# Reading a nanobody's interface with a Pseudomonas regulator

A phenylalanine sits on a helix among arginines and glutamates, an oily ring in highly charged surroundings. It marks the site studied here on the target, a helix-turn-helix transcriptional regulator from Pseudomonas, or possibly one domain of it.

Target sequence: MVSIQNNKKGNKRSQKNLHLSERTLKAIVDYIESEISLAISVSEMAEIATQSRFYFARTFRASTGRSPQSYVLDSRLRRAEFLLSETDISLSKIANDSGFNSHSYFTTTFKKRIGITPGQYRDLHR

Starting nanobody (VHH): ELQLVESGGGLVQAGGSLTVSCAASGDISNINSMGWSRQAPGKERELVAEIFIKGITLYADTVKGRFTISRDNAKNTLYLQMNSLKPEDTAMYYCAAQKKRGYFIDPHWGQGTQVTVSG

Predicted structure:
Amino acid sequence: MVSIQNNKKGNKRSQKNLHLSERTLKAIVDYIESEISLAISVSEMAEIATQSRFYFARTFRASTGRSPQSYVLDSRLRRAEFLLSETDISLSKIANDSGFNSHSYFTTTFKKRIGITPGQYRDLHR
Amino acid sequence: ELQLVESGGGLVQAGGSLTVSCAASGDISNINSMGWSRQAPGKERELVAEIFIKGITLYADTVKGRFTISRDNAKNTLYLQMNSLKPEDTAMYYCAAQKKRGYFIDPHWGQGTQVTVSG
């Protein structure tokens, strides 16, 4: 399913509008954030957009600059940053509450994306 | 709405110094840290320096001893003093703030200020 979203000039005959509407993008972001501690399905995200999974991957990347999987991962890391800075719960529970299946994967991924370990991050924010 | 506006970029000779600044305005509440990142053409954006609410600072290895990050809380302004500049410091310098939103920490970015080091 393809959506034409360029209202200023009409549709390009050889190119389809690859951007999600702001309304649809918000709905998908809300879904991701509400389900952050649980399994998140790219198929469900695509269903929210009323698109096939393949087409959705293209429109989501065009709209956000990231794949659906990478966007979910980044959202989980931002949730973890919140928990590290605002709570005293264990690193293991933070990994679980942020939707990571493995504490070691959480730690490695957090350091790769944030630049320091979760423990170091907590120490810098308290 | 939090707004971040960088200024102070420009052209400077190798070995020279430059200070860039970032004025924060609007909704400045719940900022957990502020920092500078830079992006050279064809490269990924990299962290340069960060200052946390308690005043602890972090620096990239490539700038340690040459760059100093500081914050004036009364003016809501972040500074990066860059000394002993090298051509490889040439980049677009972005101000960033890590801000609490609900149960997430979201990054906020300025538009950037260009620093060009010649010679």

Every structure and outcome here comes from computation, with no affinity measured. Numbering runs sequentially along each chain and follows no antibody scheme.

At the start, the nanobody's CDR3 loop lies along the target helix carrying that phenylalanine, F82. CDR2 meets the target's C-terminal end around L124, and CDR1 reaches both regions. Each candidate makes one swap in the best design so far and is compared with it.

## CDR3 and CDR1 along the F82 helix

What happens with Q98R, in CDR3, where the glutamine only grazes the target's E81? The swap is predicted to boost binding and is carried forward. R98 forms a salt bridge with target E81. A positive side chain suits that acidic neighbour, though the gain could owe as much to removing glutamine as to adding the charge.

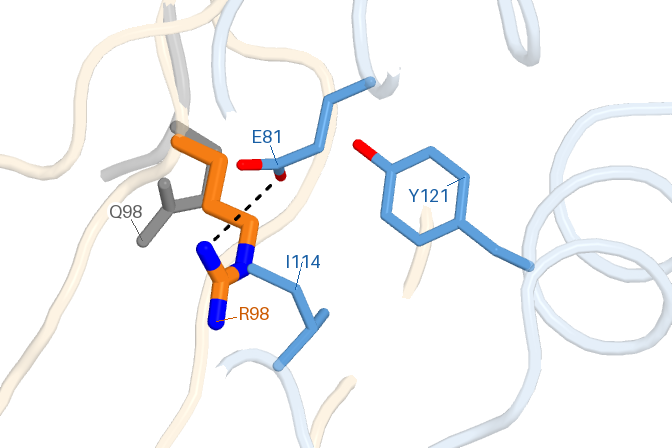
Q98R beside target E81, I114 and Y121, with the old side chain in gray, the new one in orange and target residues in blue. Here and below, any dashes link polar atoms that lie close in one sampled model; the text counts only contacts that most of the models share.

How does P107L fare, given that this CDR3 proline rests against the target's R78? Predicted binding is about the same, so proline stays. Leucine hardly reaches the arginine, which suggests that neither close contact here nor proline's rigid ring contributes much.

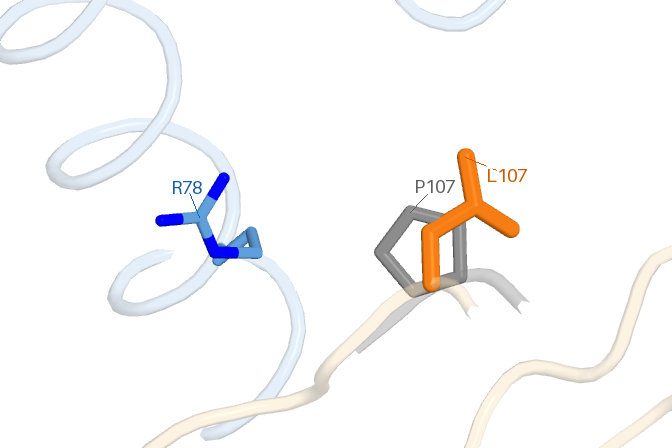
P107L next to the target's R78.

In CDR1, N32 hydrogen-bonds to the target's S85 and lies against its H125. What does N32K do? This candidate is predicted to bind more tightly and becomes the best design so far. Lysine keeps the histidine contact and trades the hydrogen bond for a salt bridge with target E86, while the nanobody's R98 settles against target Y121. The benefit need not come from the new charge pair, since asparagine may simply be a poor fit here.

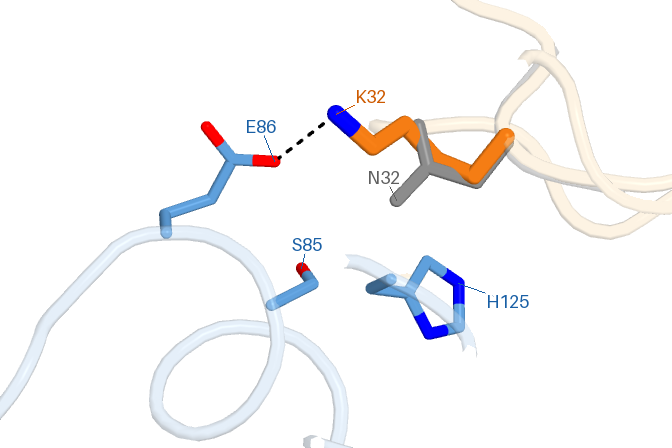
N32K with target S85, E86 and H125.

Y103 in CDR3 touches the target's F82 and hydrogen-bonds through its backbone to target R79. What follows when Y103A removes its ring? The swap is predicted to be tolerated, with no real gain, and tyrosine is retained. Alanine makes the same backbone bond and still meets the phenylalanine, so the tyrosine ring appears dispensable.

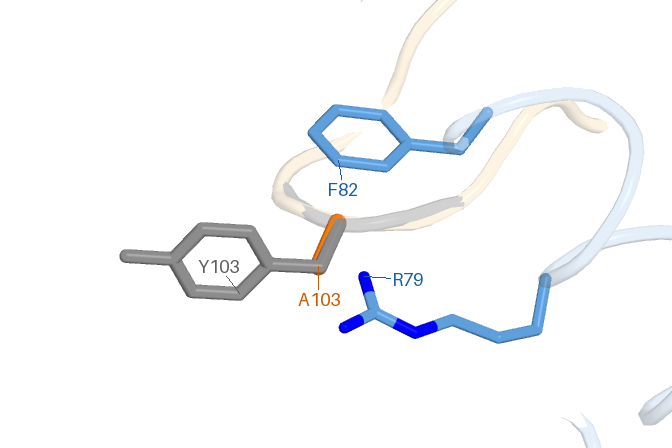
Y103A alongside target R79 and F82.

## The target's C-terminal end and the neighbouring helix face

What comes of I56N, which puts a polar amide where a CDR2 isoleucine leans on the target's L124? Predicted binding is stronger, and the swap is kept. Asparagine still touches that leucine and adds hydrogen bonds to the backbone of target L124 and R126. A compact side chain may fit this chain end more comfortably, with the hydrogen bonds a possible extra benefit.

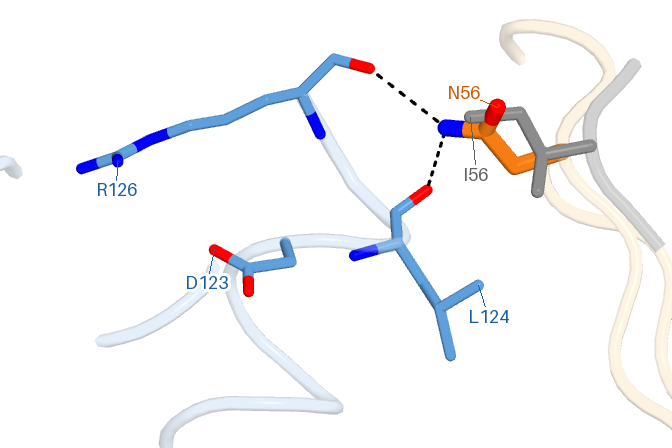
I56N near target D123, L124 and R126.

I105 in CDR3 shares a backbone-to-backbone hydrogen bond with the target's R78 and nestles against its E81 and F82. How does I105E compare? It is predicted to bind far more weakly and is dropped. No reliable pose emerges, so its contacts are unknown. A plausible cause is that glutamate removes a hydrophobic contact while placing a negative charge beside target E81.

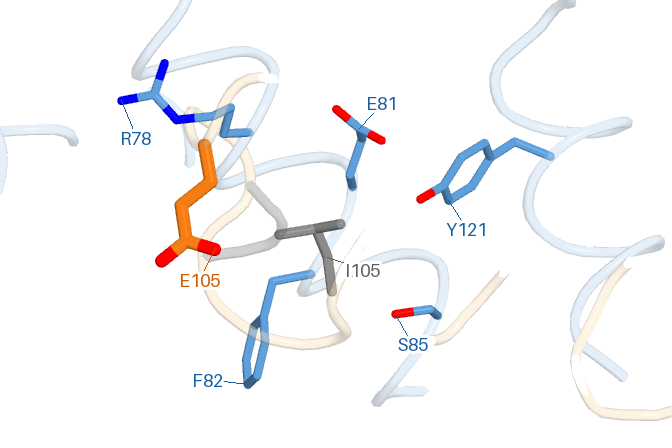
I105E laid onto the earlier design's pose, with target R78, E81, F82, S85 and Y121.

Back in CDR1, what is the effect of K32G, which removes the lysine paired with the target's E86? Predicted binding holds roughly level, and K32 remains. Glycine has no salt bridge and only brushes target H125. With lysine and glycine performing alike, the earlier gain at this position more likely reflects the departure of asparagine than the arrival of a charge.

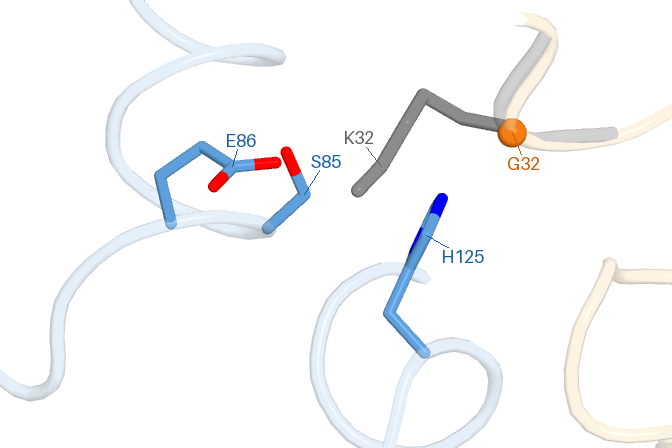
K32G with the target's S85, E86 and H125.

## CDR3 around the target's R79 and F82

K100 in CDR3 lies against the target's F82. What if K100F offers that ring an aromatic partner? The swap is predicted to diminish binding sharply and is rejected. F100 touches target F82 and E86, but contacts fall away elsewhere: the nanobody's N56 loses its packing with target L124 and its bond to the target's R126 backbone, and the nanobody's R98 leaves target Y121. The stiff, bulky ring may shift the whole nanobody, and losing a positive charge near target E86 may also count.

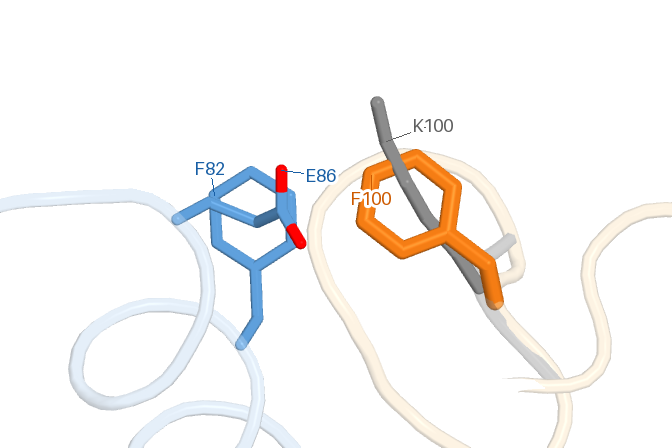
K100F beside target F82 and E86.

The nanobody's F104 sits among the target's E33, I36, R78 and R79. Does adding a hydroxyl through F104Y matter? Predicted binding scarcely changes, so phenylalanine stays. Tyrosine hydrogen-bonds to the backbone of target E33 and keeps the other contacts except the one with I36. The polar gain and the hydrophobic loss may roughly cancel.

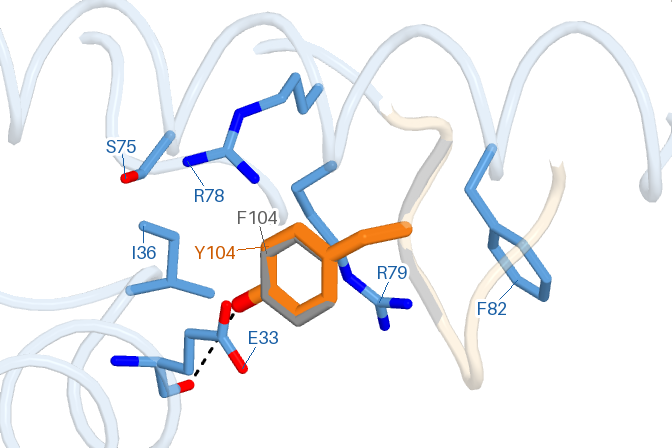
F104Y among target E33, I36, S75, R78, R79 and F82.

And what of F104G, which takes the ring out of that same group of target residues? It is predicted to be severely damaging and is discarded. The candidate cannot be placed on the target with confidence. Since both aromatic residues serve here, the ring probably anchors CDR3 against target I36 and the nonpolar stems of the charged residues. Glycine may also loosen the loop.

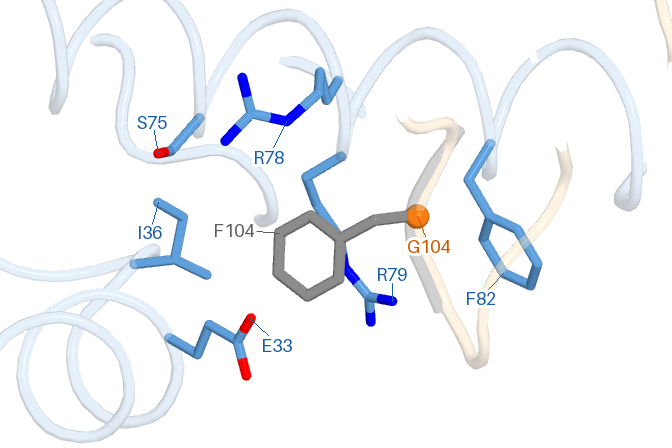
F104G with target E33, I36, S75, R78, R79 and F82.

What does Y103L do to the nanobody's backbone bond with target R79 and its contact with target F82? The candidate is predicted to bind about as tightly as the best design so far, which stands. Leucine preserves both interactions and also rests against the arginine. That added contact seems to be worth little.

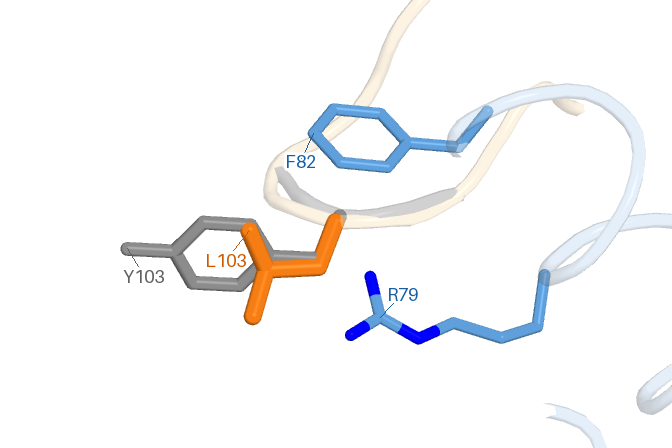
L103 replacing Y103 beside target R79 and F82.

## CDR2 at the chain end and CDR3 on the helix

N56 in CDR2 touches the target's L124 and bonds to the backbone of its L124 and R126. How does N56Y turn out? Predicted binding is weaker, so asparagine is kept. Tyrosine still meets the leucine but makes neither hydrogen bond. Like the original isoleucine, it may be too bulky for this spot while offering the target's backbone no partner.

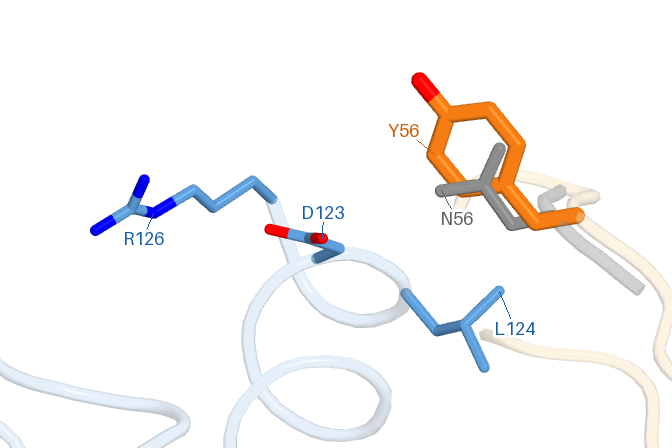
N56Y beside target D123, L124 and R126.

Does branching close to the backbone matter in Y103I, where tyrosine contacts target F82 and its main chain bonds to target R79? Predicted binding is essentially unchanged, and the swap is not adopted. Isoleucine behaves like leucine, holding the backbone bond and touching both target residues. Side-chain shape appears to matter little here.

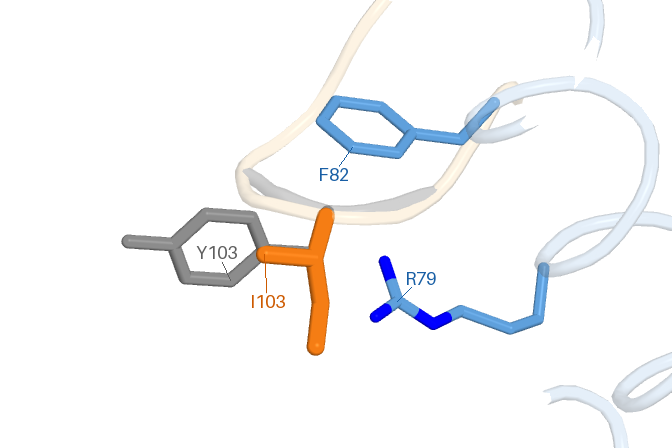
Y103I next to target R79 and F82.

F52 in CDR2 presses against the target's L124 and H125. What happens when F52S exchanges the ring for a small polar group? The swap is predicted to be advantageous and joins the best design so far. Serine keeps both contacts and hydrogen-bonds to the backbone of target L124.

Nearby, the nanobody's framework residue L47 now meets target I116, its E50 takes over from its L58 against target L124, and its K54 bonds to the backbone of target H125. Removing the ring probably lets this face of the nanobody settle closer.

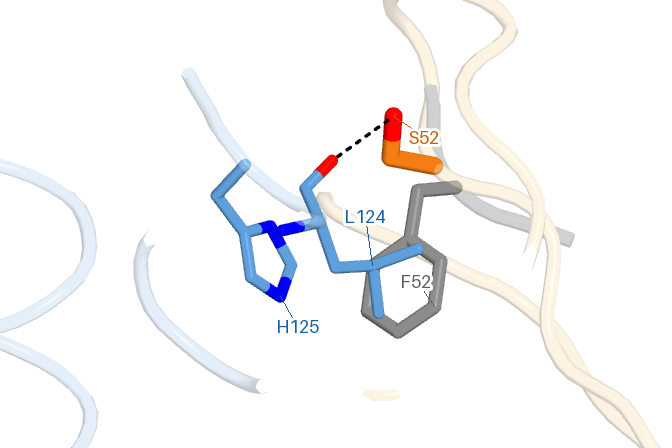
F52S with the target's L124 and H125.

With S52 in place, what does N56V do, replacing the amide that bonds to the backbone of target L124 and R126? It is predicted to be tolerated without improving matters, so N56 remains. Valine touches the leucine but forms neither bond, and the nanobody's K54 loses its bond to target H125. Small size may therefore matter more than hydrogen bonding at position 56, at least once S52 engages the target's backbone.

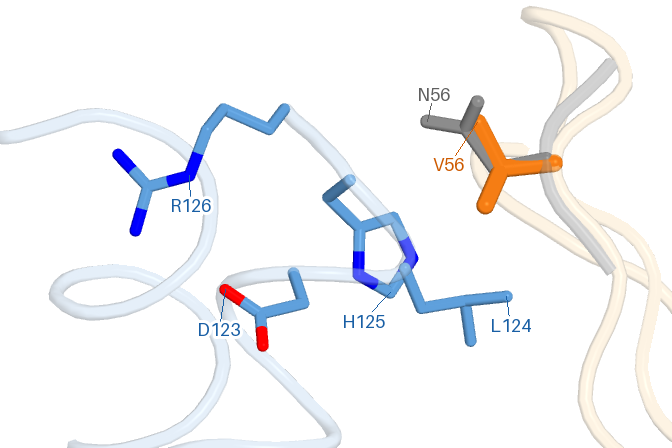
N56V near target D123, L124, H125 and R126.

R98 in CDR3 pairs with the target's E81 and lies against its Y121. What is the result of R98S? Predicted binding stays much the same, and arginine is retained. Serine makes no lasting contact with the target, and the nanobody's L47 parts from target I116. The salt bridge thus seems optional in this setting, and the contacts alone do not explain arginine's earlier advantage over glutamine.

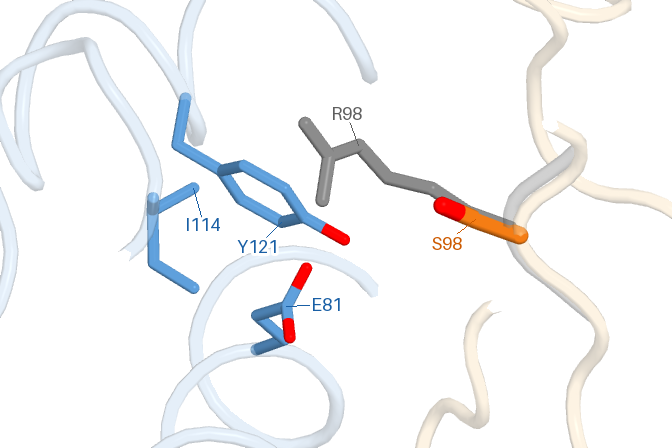
R98S beside target E81, I114 and Y121.

How does I105V fare, shortening the CDR3 residue that touches target E81 and F82 and bonds to the backbone of target R78? The candidate is predicted to bind about equally well, and isoleucine stays. Valine reproduces all of these contacts. Set beside the glutamate result, this suggests that hydrophobic character matters more than exact length.

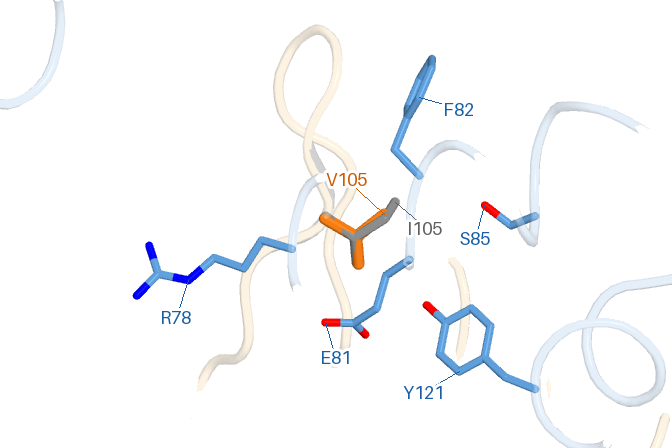
I105V with target R78, E81, F82, S85 and Y121.

What about Y103S, which puts a small polar residue where tyrosine meets target F82 and makes its backbone bond to target R79? The swap is predicted to be neutral and is not carried forward. Serine keeps both interactions and adds a side-chain hydrogen bond to the arginine. Every residue tried here keeps the backbone bond, which may explain why they perform alike.

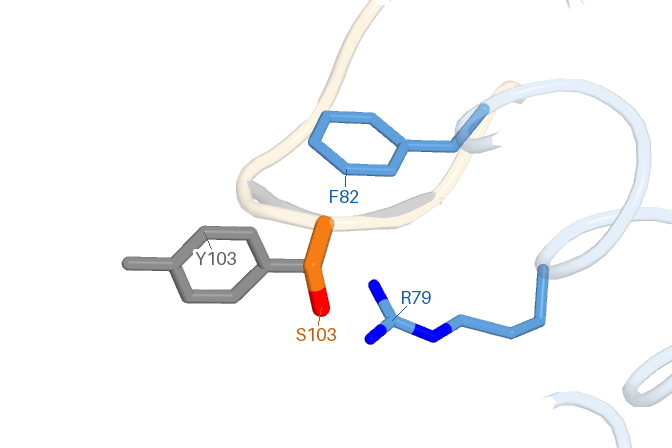
Y103S alongside the target's R79 and F82.

## The interface as a whole

The best design overall carries N32K, F52S, I56N and Q98R. It is predicted to bind far more tightly than the starting nanobody, and its interface is modelled with confidence.

Final sequence: ELQLVESGGGLVQAGGSLTVSCAASGDISNIKSMGWSRQAPGKERELVAEISIKGNTLYADTVKGRFTISRDNAKNTLYLQMNSLKPEDTAMYYCAARKKRGYFIDPHWGQGTQVTVSG

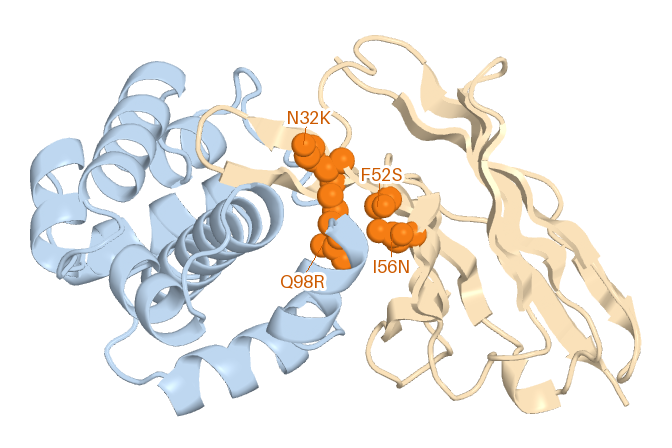
The whole final complex, with the target in pale blue, the nanobody in pale orange and the side chains that differ from the start as orange spheres.

The predictions favor a hydrophobic CDR3 anchor on the target's F82 helix. That means an aromatic ring at nanobody position 104, among target E33, R78 and R79, and isoleucine or valine at nanobody position 105, against target E81 and F82. At position 100 of the same loop, flexible lysine is much preferred to phenylalanine.

At the target's C-terminal end, they favor compact CDR2 side chains: serine at position 52, and asparagine or valine at 56. Other nanobody positions are more forgiving. Position 103 accepts small, branched or aromatic residues, and 107 takes proline or leucine. Lysine at 32 and arginine at 98 complement the target's E86 and E81, although glycine and serine, respectively, do about as well when tried singly.

The choices to avoid in the nanobody, according to these predictions, are bulky rings at positions 52 and 56 and, above all, phenylalanine at 100, loss of the ring at 104 and a negative charge at 105.